# A helical minibinder against a Lentzea Sigma-70-like protein

The starting design was a minibinder of 80 residues and three helices, modelled with its second and third helices lying against a Sigma-70-like protein from Lentzea. The target sequence may represent just one domain of that protein.

Target: MSSSTLPGSWPLVVLTDEQHEVLRLRVVHGLSAEQAALVLGSTPAEVRLVQHQALEALRAVITGSWPLPP

Starting design: MSAEERADIRADRQERALKRRAYERKKKYEKENPGPPPSEAARDELSIVLFGFEFLGLLALLRKRLGAEAVRELFKALAQ

Computed backbone of the complex, before any changes:
């Protein structure tokens, strides 16, 4: 796998909108899962699940095992 | 300086800010919680610290495998 195979907006292709928003809240804004849940109108358990899925999607890209896009 | 160069600088600043924040939160947590985490609030703070370092580790792997541009694109997307 090389960097030449990733599109310029690759995180928007790899991550669902929900996964992207959770990572934005947790990474850029530094919110806890509880704080992020309040922003999203969700629960901390759901935030942690979506976060896990987002991290797994990013790991799949790194390992070259990322599922084919639709 | 081009717009692309400014965006790259901003992304680098965001990554350094994440690293600094994760380290400072870890130091604060360890100073305030020298033993095992006793409460739900302390566990949540530990979760924030561990997420920060887990994400930094993932960024290091991403940079190693796919290059610094891939990391910058990730932060650009997250900042939107």
């Amino acid at each position: 796998m090389s960097s030449s195979t990733l599109p310029g907006s690759w995180p928007l292709v790899v991550l669902t909108d929900e996964q992207h928003e959770v990572l934005r809240l947790r990474v850029v804004h530094g919110l806890s899962a509880e704080q992020a849940a309040l922003v999203l109108g969700s629960t901390p358990a759901e935030v942690r699940l979506v976060q896990h899925q987002a991290l797994e999607a990013l790991r799949a890209v790194i390992t070259g095992s990322w599922p084919l896009p639709p | 300086m081009s717009a692309e160069e400014r965006a790259d600088i901003r992304a680098d600043r965001q990554e350094r800010a994440l690293k600094r924040r994760a380290y400072e939160r870890k130091k604060k947590y360890e100073k305030e919680n020298p033993g095992p985490p006793p409460s739900e609030a302390a566990r949540d703070e530990l979760s924030i610290v561990l997420f920060g370092f887990e994400f930094l580790g993932l960024l290091a792997l991403l940079r190693k495998r796919l290059g610094a541009e891939a990391v910058r694109e990730l932060f650009k997307a997250l900042a939107q």

Every structure and every binding outcome described here came from computation, and none from experiment.

Along the binder's second helix, Phe51, Phe55, Leu58, Leu61 and Leu62 covered a largely hydrophobic surface that included the target's Leu23, Val27, Leu55 and Ile62. Binder Glu54 formed a salt bridge with target Arg59. The first and third helices also converged on target Val27, and the third reached target Trp10 and Pro11.

## L18F

The first mutant replaced Leu18, in the binder's first helix, with phenylalanine, and was expected to enhance affinity. Both side chains rested against target Val27. Since the partner stayed the same, the larger, flatter ring may simply have covered the valine better. Phe18 was carried forward.

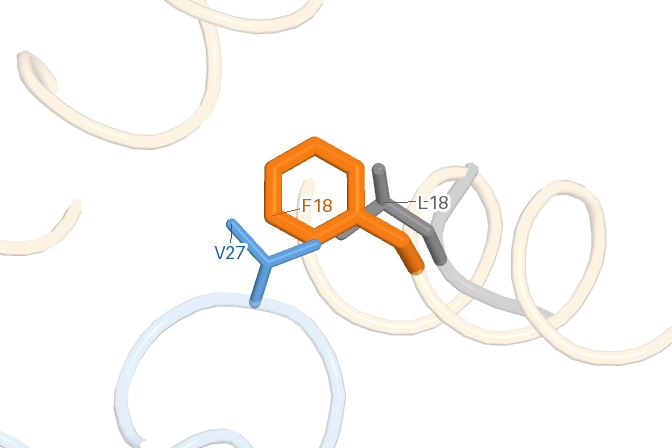
L18F beside target Val27, with the old side chain in gray, the new one in orange and the target in blue. These views use one predicted model apiece and draw its polar contacts as dashes; some don't hold up in repeat predictions, and the text doesn't count them.

## L78T

Threonine in place of Leu78, in the binder's third helix, was predicted to destabilize the complex severely. The leucine had nestled against target Leu23 and Val27. The mutant could not be placed reliably, so its contacts were unknown, but a shorter side chain bearing a hydroxyl probably suited this oily patch poorly. Leucine stayed.

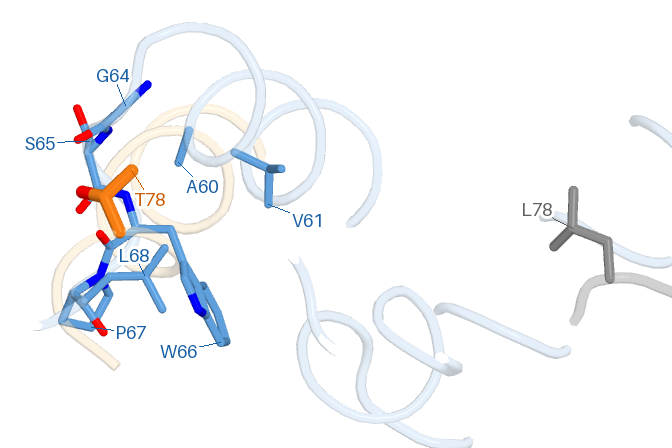
L78T laid onto the earlier design's pose, with target residues including Val61, Trp66 and Pro67.

## L78S

Serine at the same position was expected to reduce affinity sharply. Again, no trustworthy binding arrangement emerged. Serine offers even less nonpolar surface than threonine, and together the two mutants suggested that target Leu23 and Val27 needed a substantial hydrophobic partner here. The substitution was dropped.

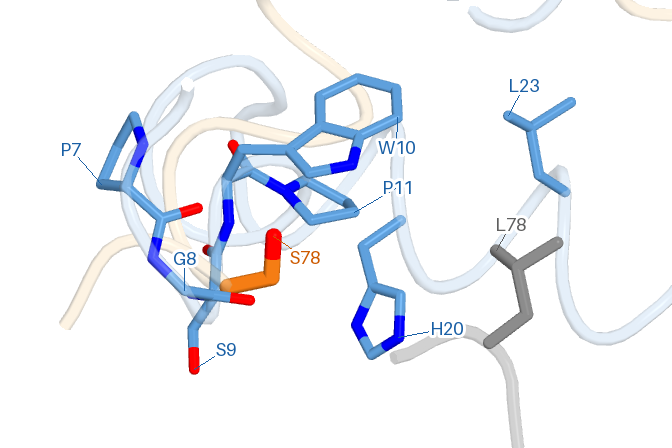
L78S superimposed on the earlier design's pose, with target residues including Trp10, Pro11, His20 and Leu23.

## D44Q

Changing Asp44 to glutamine, in the binder's second helix, was predicted to stabilize the complex. The aspartate had only grazed target Arg48, and in the starting design it sat near target Glu34, another negative charge. The neutral glutamine lay against that glutamate, so relief of repulsion was a plausible explanation. Although binder Leu58 lost its contact with target Leu55, this mutant became the best design so far.

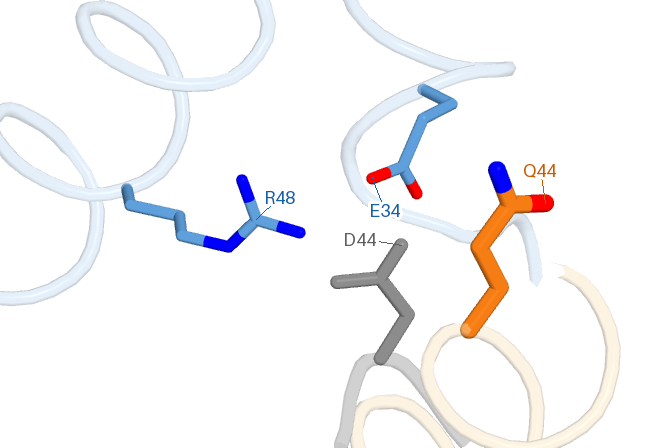
D44Q with target Glu34 and Arg48.

## F55Y and Q80W

The next mutant combined tyrosine at binder position 55 with tryptophan at position 80, and a large loss of affinity was expected. Phe55, in the second helix, had bridged target Val27 and Leu55, while the terminal Gln80 had brushed target Leu12, His20 and Arg24.

The mutant's position on the target was uncertain. Burying a hydroxyl among hydrophobic residues could have been costly, as could fitting a bulky ring at the chain's end. Neither substitution was tried alone, and neither was kept.

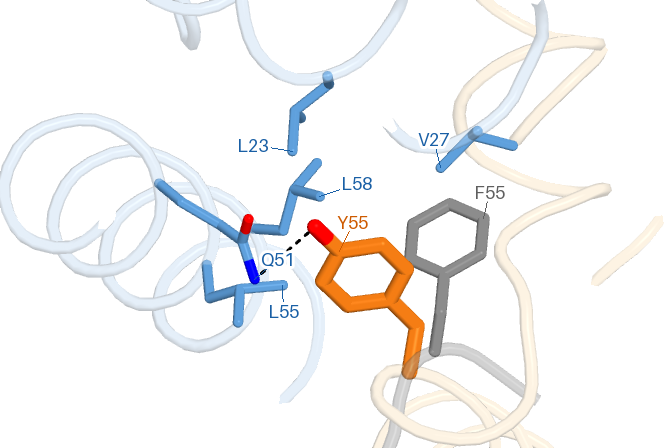
F55Y among target Leu23, Val27, Gln51, Leu55 and Leu58.

## L61M and R65L

Late in the binder's second helix, Leu61 became methionine and Arg65 became leucine, a pair predicted to destabilize the complex greatly. Both original residues had leaned on target Ile62, a reminder that arginine can pack as well as carry charge. With no dependable model of the mutant complex, the contacts could not explain the loss or assign it to either substitution. Both were discarded.

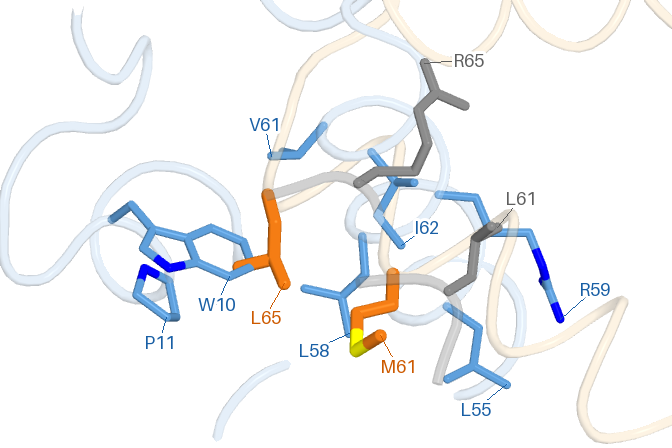
L61M and R65L laid onto the earlier design's pose, with target residues including Leu58, Arg59 and Ile62.

## A79L

Leucine in place of Ala79, in the binder's third helix, was expected to reduce affinity. The alanine had scarcely reached target Val28, and the leucine made full contact. Elsewhere, however, binder Arg21 lost its hydrogen bond to the backbone of target Val27, binder Phe75 came away from that valine, and binder Phe55 left target Leu55. The added bulk may have bought a local contact by shifting the wider interface. Alanine was retained.

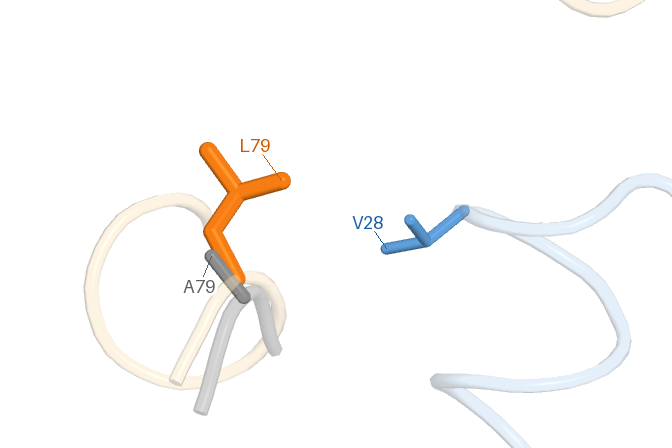
A79L next to target Val28.

## P38K and I48D

This mutant put lysine at binder position 38, in a loop, and aspartate at position 48, in the second helix. Together they were predicted to stabilize the complex strongly.

Position 38 had no lasting contact with the target before or after. Ile48 had rested on target Ser32, and the aspartate kept that contact while adding a salt bridge to target Arg26 and a hydrogen bond to the backbone of target Ala33. Binder Ser47 now packed against and hydrogen-bonded to target Arg48, and binder Arg21 met target Gly30. In exchange, binder Gln44 parted from target Glu34, and binder Leu58 from target Arg59.

A carboxylate suits a site offering a positive charge and a backbone amide, which made Asp48 an attractive explanation. But removing a proline can also free a loop, and the substitutions were not separated. Both were carried forward.

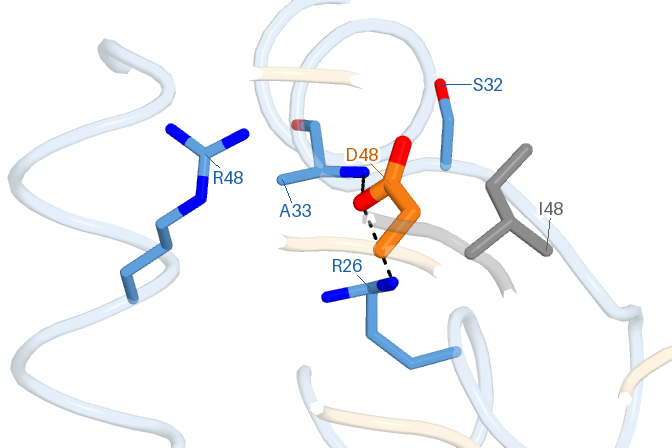
I48D with target Arg26, Ser32, Ala33 and Arg48.

## Q14A and A79L

Alanine at binder position 14, paired with leucine at 79, left the expected affinity about the same. Gln14, in the first helix, had lightly touched target Val28, and the alanine made no steady contact. In the best design so far, Ala79 already packed against Val28, so leucine may have had little to add. The backbone of binder Ala70 gained a hydrogen bond to target Trp10, while binder Ser47 lost its packing against target Arg48. The pair was not adopted.

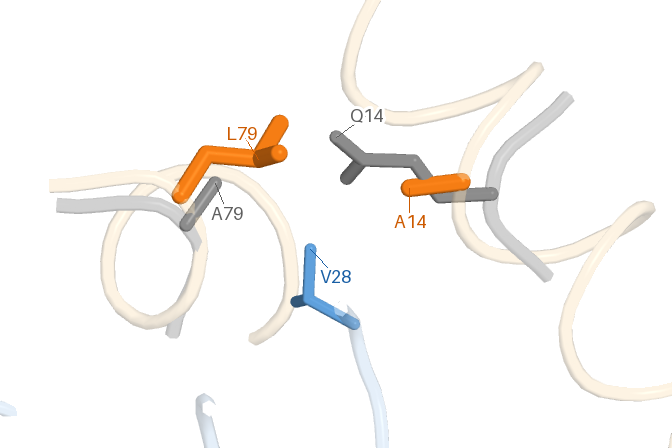
A79L and Q14A around target Val28.

## R25M

Replacing Arg25 with methionine, in the binder's first helix, was predicted to leave stability essentially unchanged. The arginine had hydrogen-bonded to the backbone of target Gly30 and touched target Ser32, but it also lay near the positive charge of target Arg26. Methionine kept none of these interactions, so lost contacts and relieved repulsion may have cancelled. Arg25 remained.

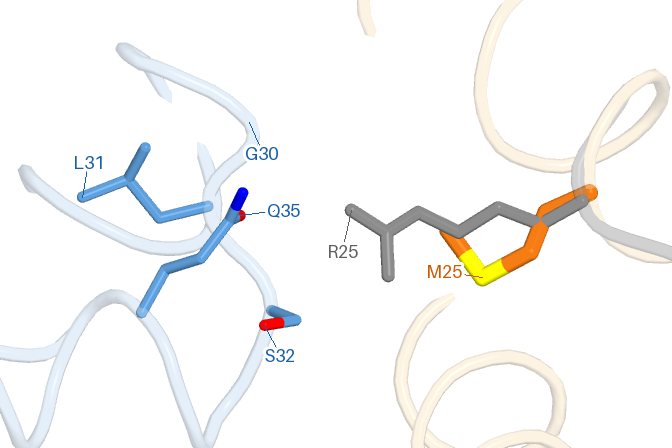
R25M near target Gly30, Leu31, Ser32 and Gln35.

## K38E

No real change in affinity was expected when binder Lys38 became glutamate. Neither side chain engaged the target steadily from this loop. That argued against the lysine's charge as the source of the earlier gain, though it left open any benefit from removing the proline. Lysine was kept.

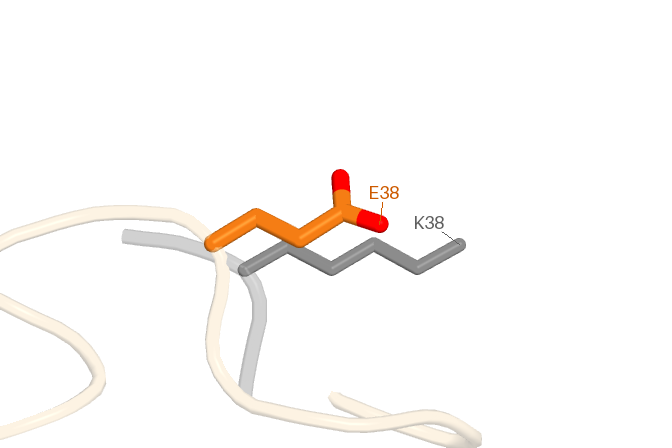
K38E in the binder's loop, with no target residue close enough to be drawn.

## F55W and F75W

Tryptophans at binder positions 55 and 75 were predicted neither to stabilize nor to destabilize the complex appreciably. Trp55 preserved the contacts with target Val27 and Leu55 and extended to target Leu58, while Trp75 stayed on Val27. Meanwhile, binder Arg21 and Arg25 lost their hydrogen bonds to the target backbone, and Arg21 its packing against target Gly30. The larger rings seemed to trade contacts in one place for contacts in another, and both phenylalanines stayed.

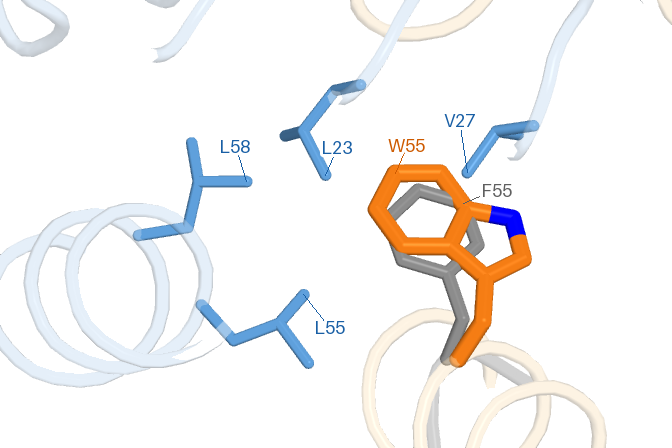
F55W among target Leu23, Val27, Leu55 and Leu58.

## F75L

With leucine replacing Phe75 in the binder's third helix, affinity was expected to hold roughly steady. The ring had lain against target Val27, which the leucine only skimmed. Other binder residues also surrounded that valine, perhaps making this contact dispensable. The substitution was not carried forward.

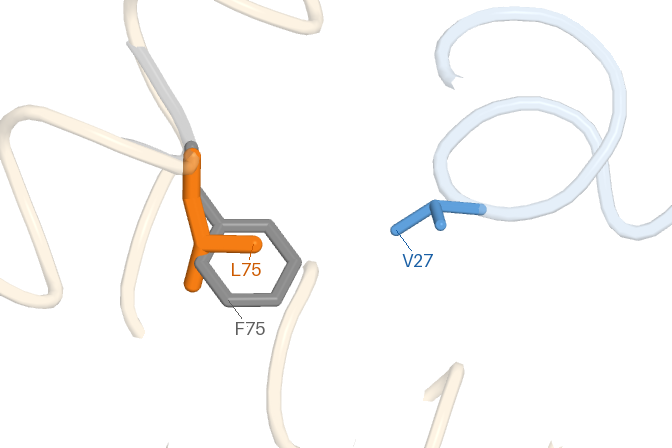
F75L beside target Val27.

## A79L in the design carrying P38K and I48D

On its own in the best design so far, A79L had little predicted effect on stability. Alanine and leucine both contacted target Val28. Binder Gln14 gained packing against Val28, binder Leu66 reached target Val61, and the backbone of binder Ala70 bonded to target Trp10, while binder Ser47 stopped packing against target Arg48.

The contacts lost in the first A79L mutant were not lost here, suggesting that the cost of the bulk depended on the surrounding design. Alanine again stayed.

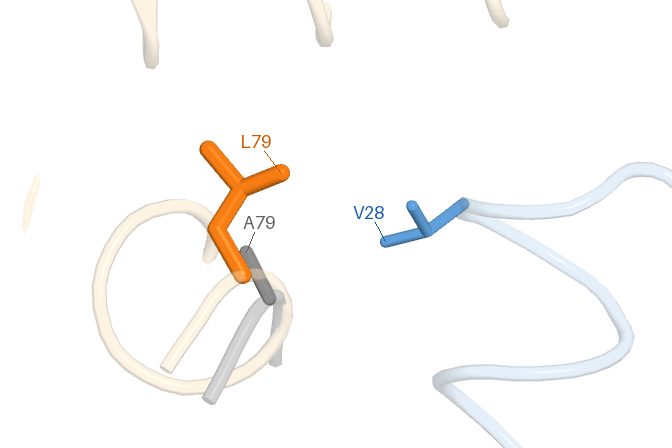
A79L with target Val28.

## E73M

The substitution of methionine for Glu73, in the binder's third helix, was expected to make little difference to affinity. Glutamate had touched target Gly8, and methionine added target Trp10, an aromatic partner of the kind it often favors. However, packing was lost between binder Ser47 and target Arg48, and between binder Ala79 and target Val28, possibly offsetting the addition. Glu73 was retained.

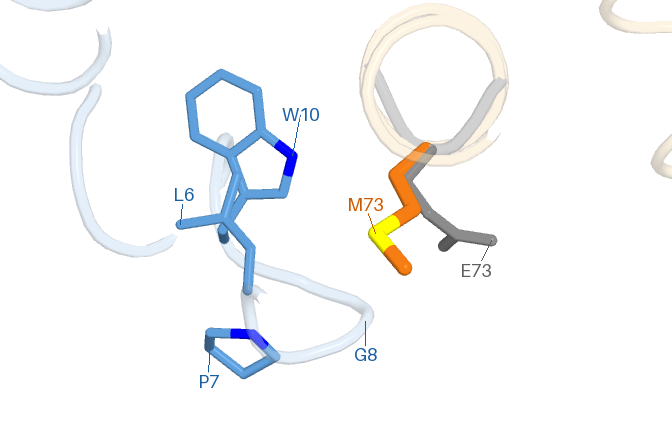
E73M alongside target Leu6, Pro7, Gly8 and Trp10.

## L61F

Phenylalanine in place of binder Leu61 gave a complex predicted to be about as stable as before. The ring kept the leucine's contact with target Ile62 and reached target Thr63, while binder Ser47 lost its packing against target Arg48. The wider reach brought no evident net benefit, and leucine stayed.

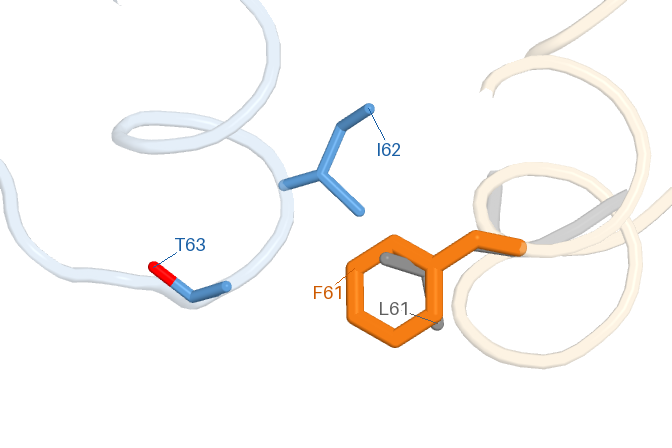
L61F against target Ile62 and Thr63.

## The final design and what this target wants

The best design overall carried L18F, P38K, D44Q and I48D, which together were expected to enhance affinity greatly over the start. Its interface was modelled with confidence.

Final design: MSAEERADIRADRQERAFKRRAYERKKKYEKENPGPPKSEAARQELSDVLFGFEFLGLLALLRKRLGAEAVRELFKALAQ

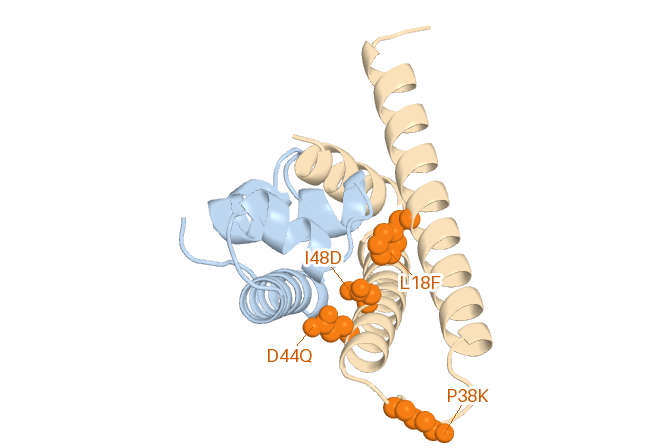
The whole final complex, with the target in pale blue, the binder in pale orange and the side chains that differ from the start as orange spheres.

The predictions favored a hydrophobic face covering target Leu23, Val27, Leu55 and Ile62. On the binder, that meant aromatic rings at 18, 51 and 55 and leucines at 58, 61, 62 and 78, although positions 51, 58 and 62 were never varied. At the polar edge, they favored neutral glutamine over aspartate at binder position 44, near target Glu34. They also favored aspartate at 48, facing target Arg26, when introduced together with P38K. Binder Glu54 supplied another salt bridge, to target Arg59.

Binder positions 25, 38, 73 and 75 tolerated the single substitutions tried, and extra bulk at 55, 61, 75 or 79 brought no predicted gain. The changes to avoid were small polar residues at 78, the pairs F55Y with Q80W and L61M with R65L, and added bulk that gained a local contact at the expense of the established ones around target Val27.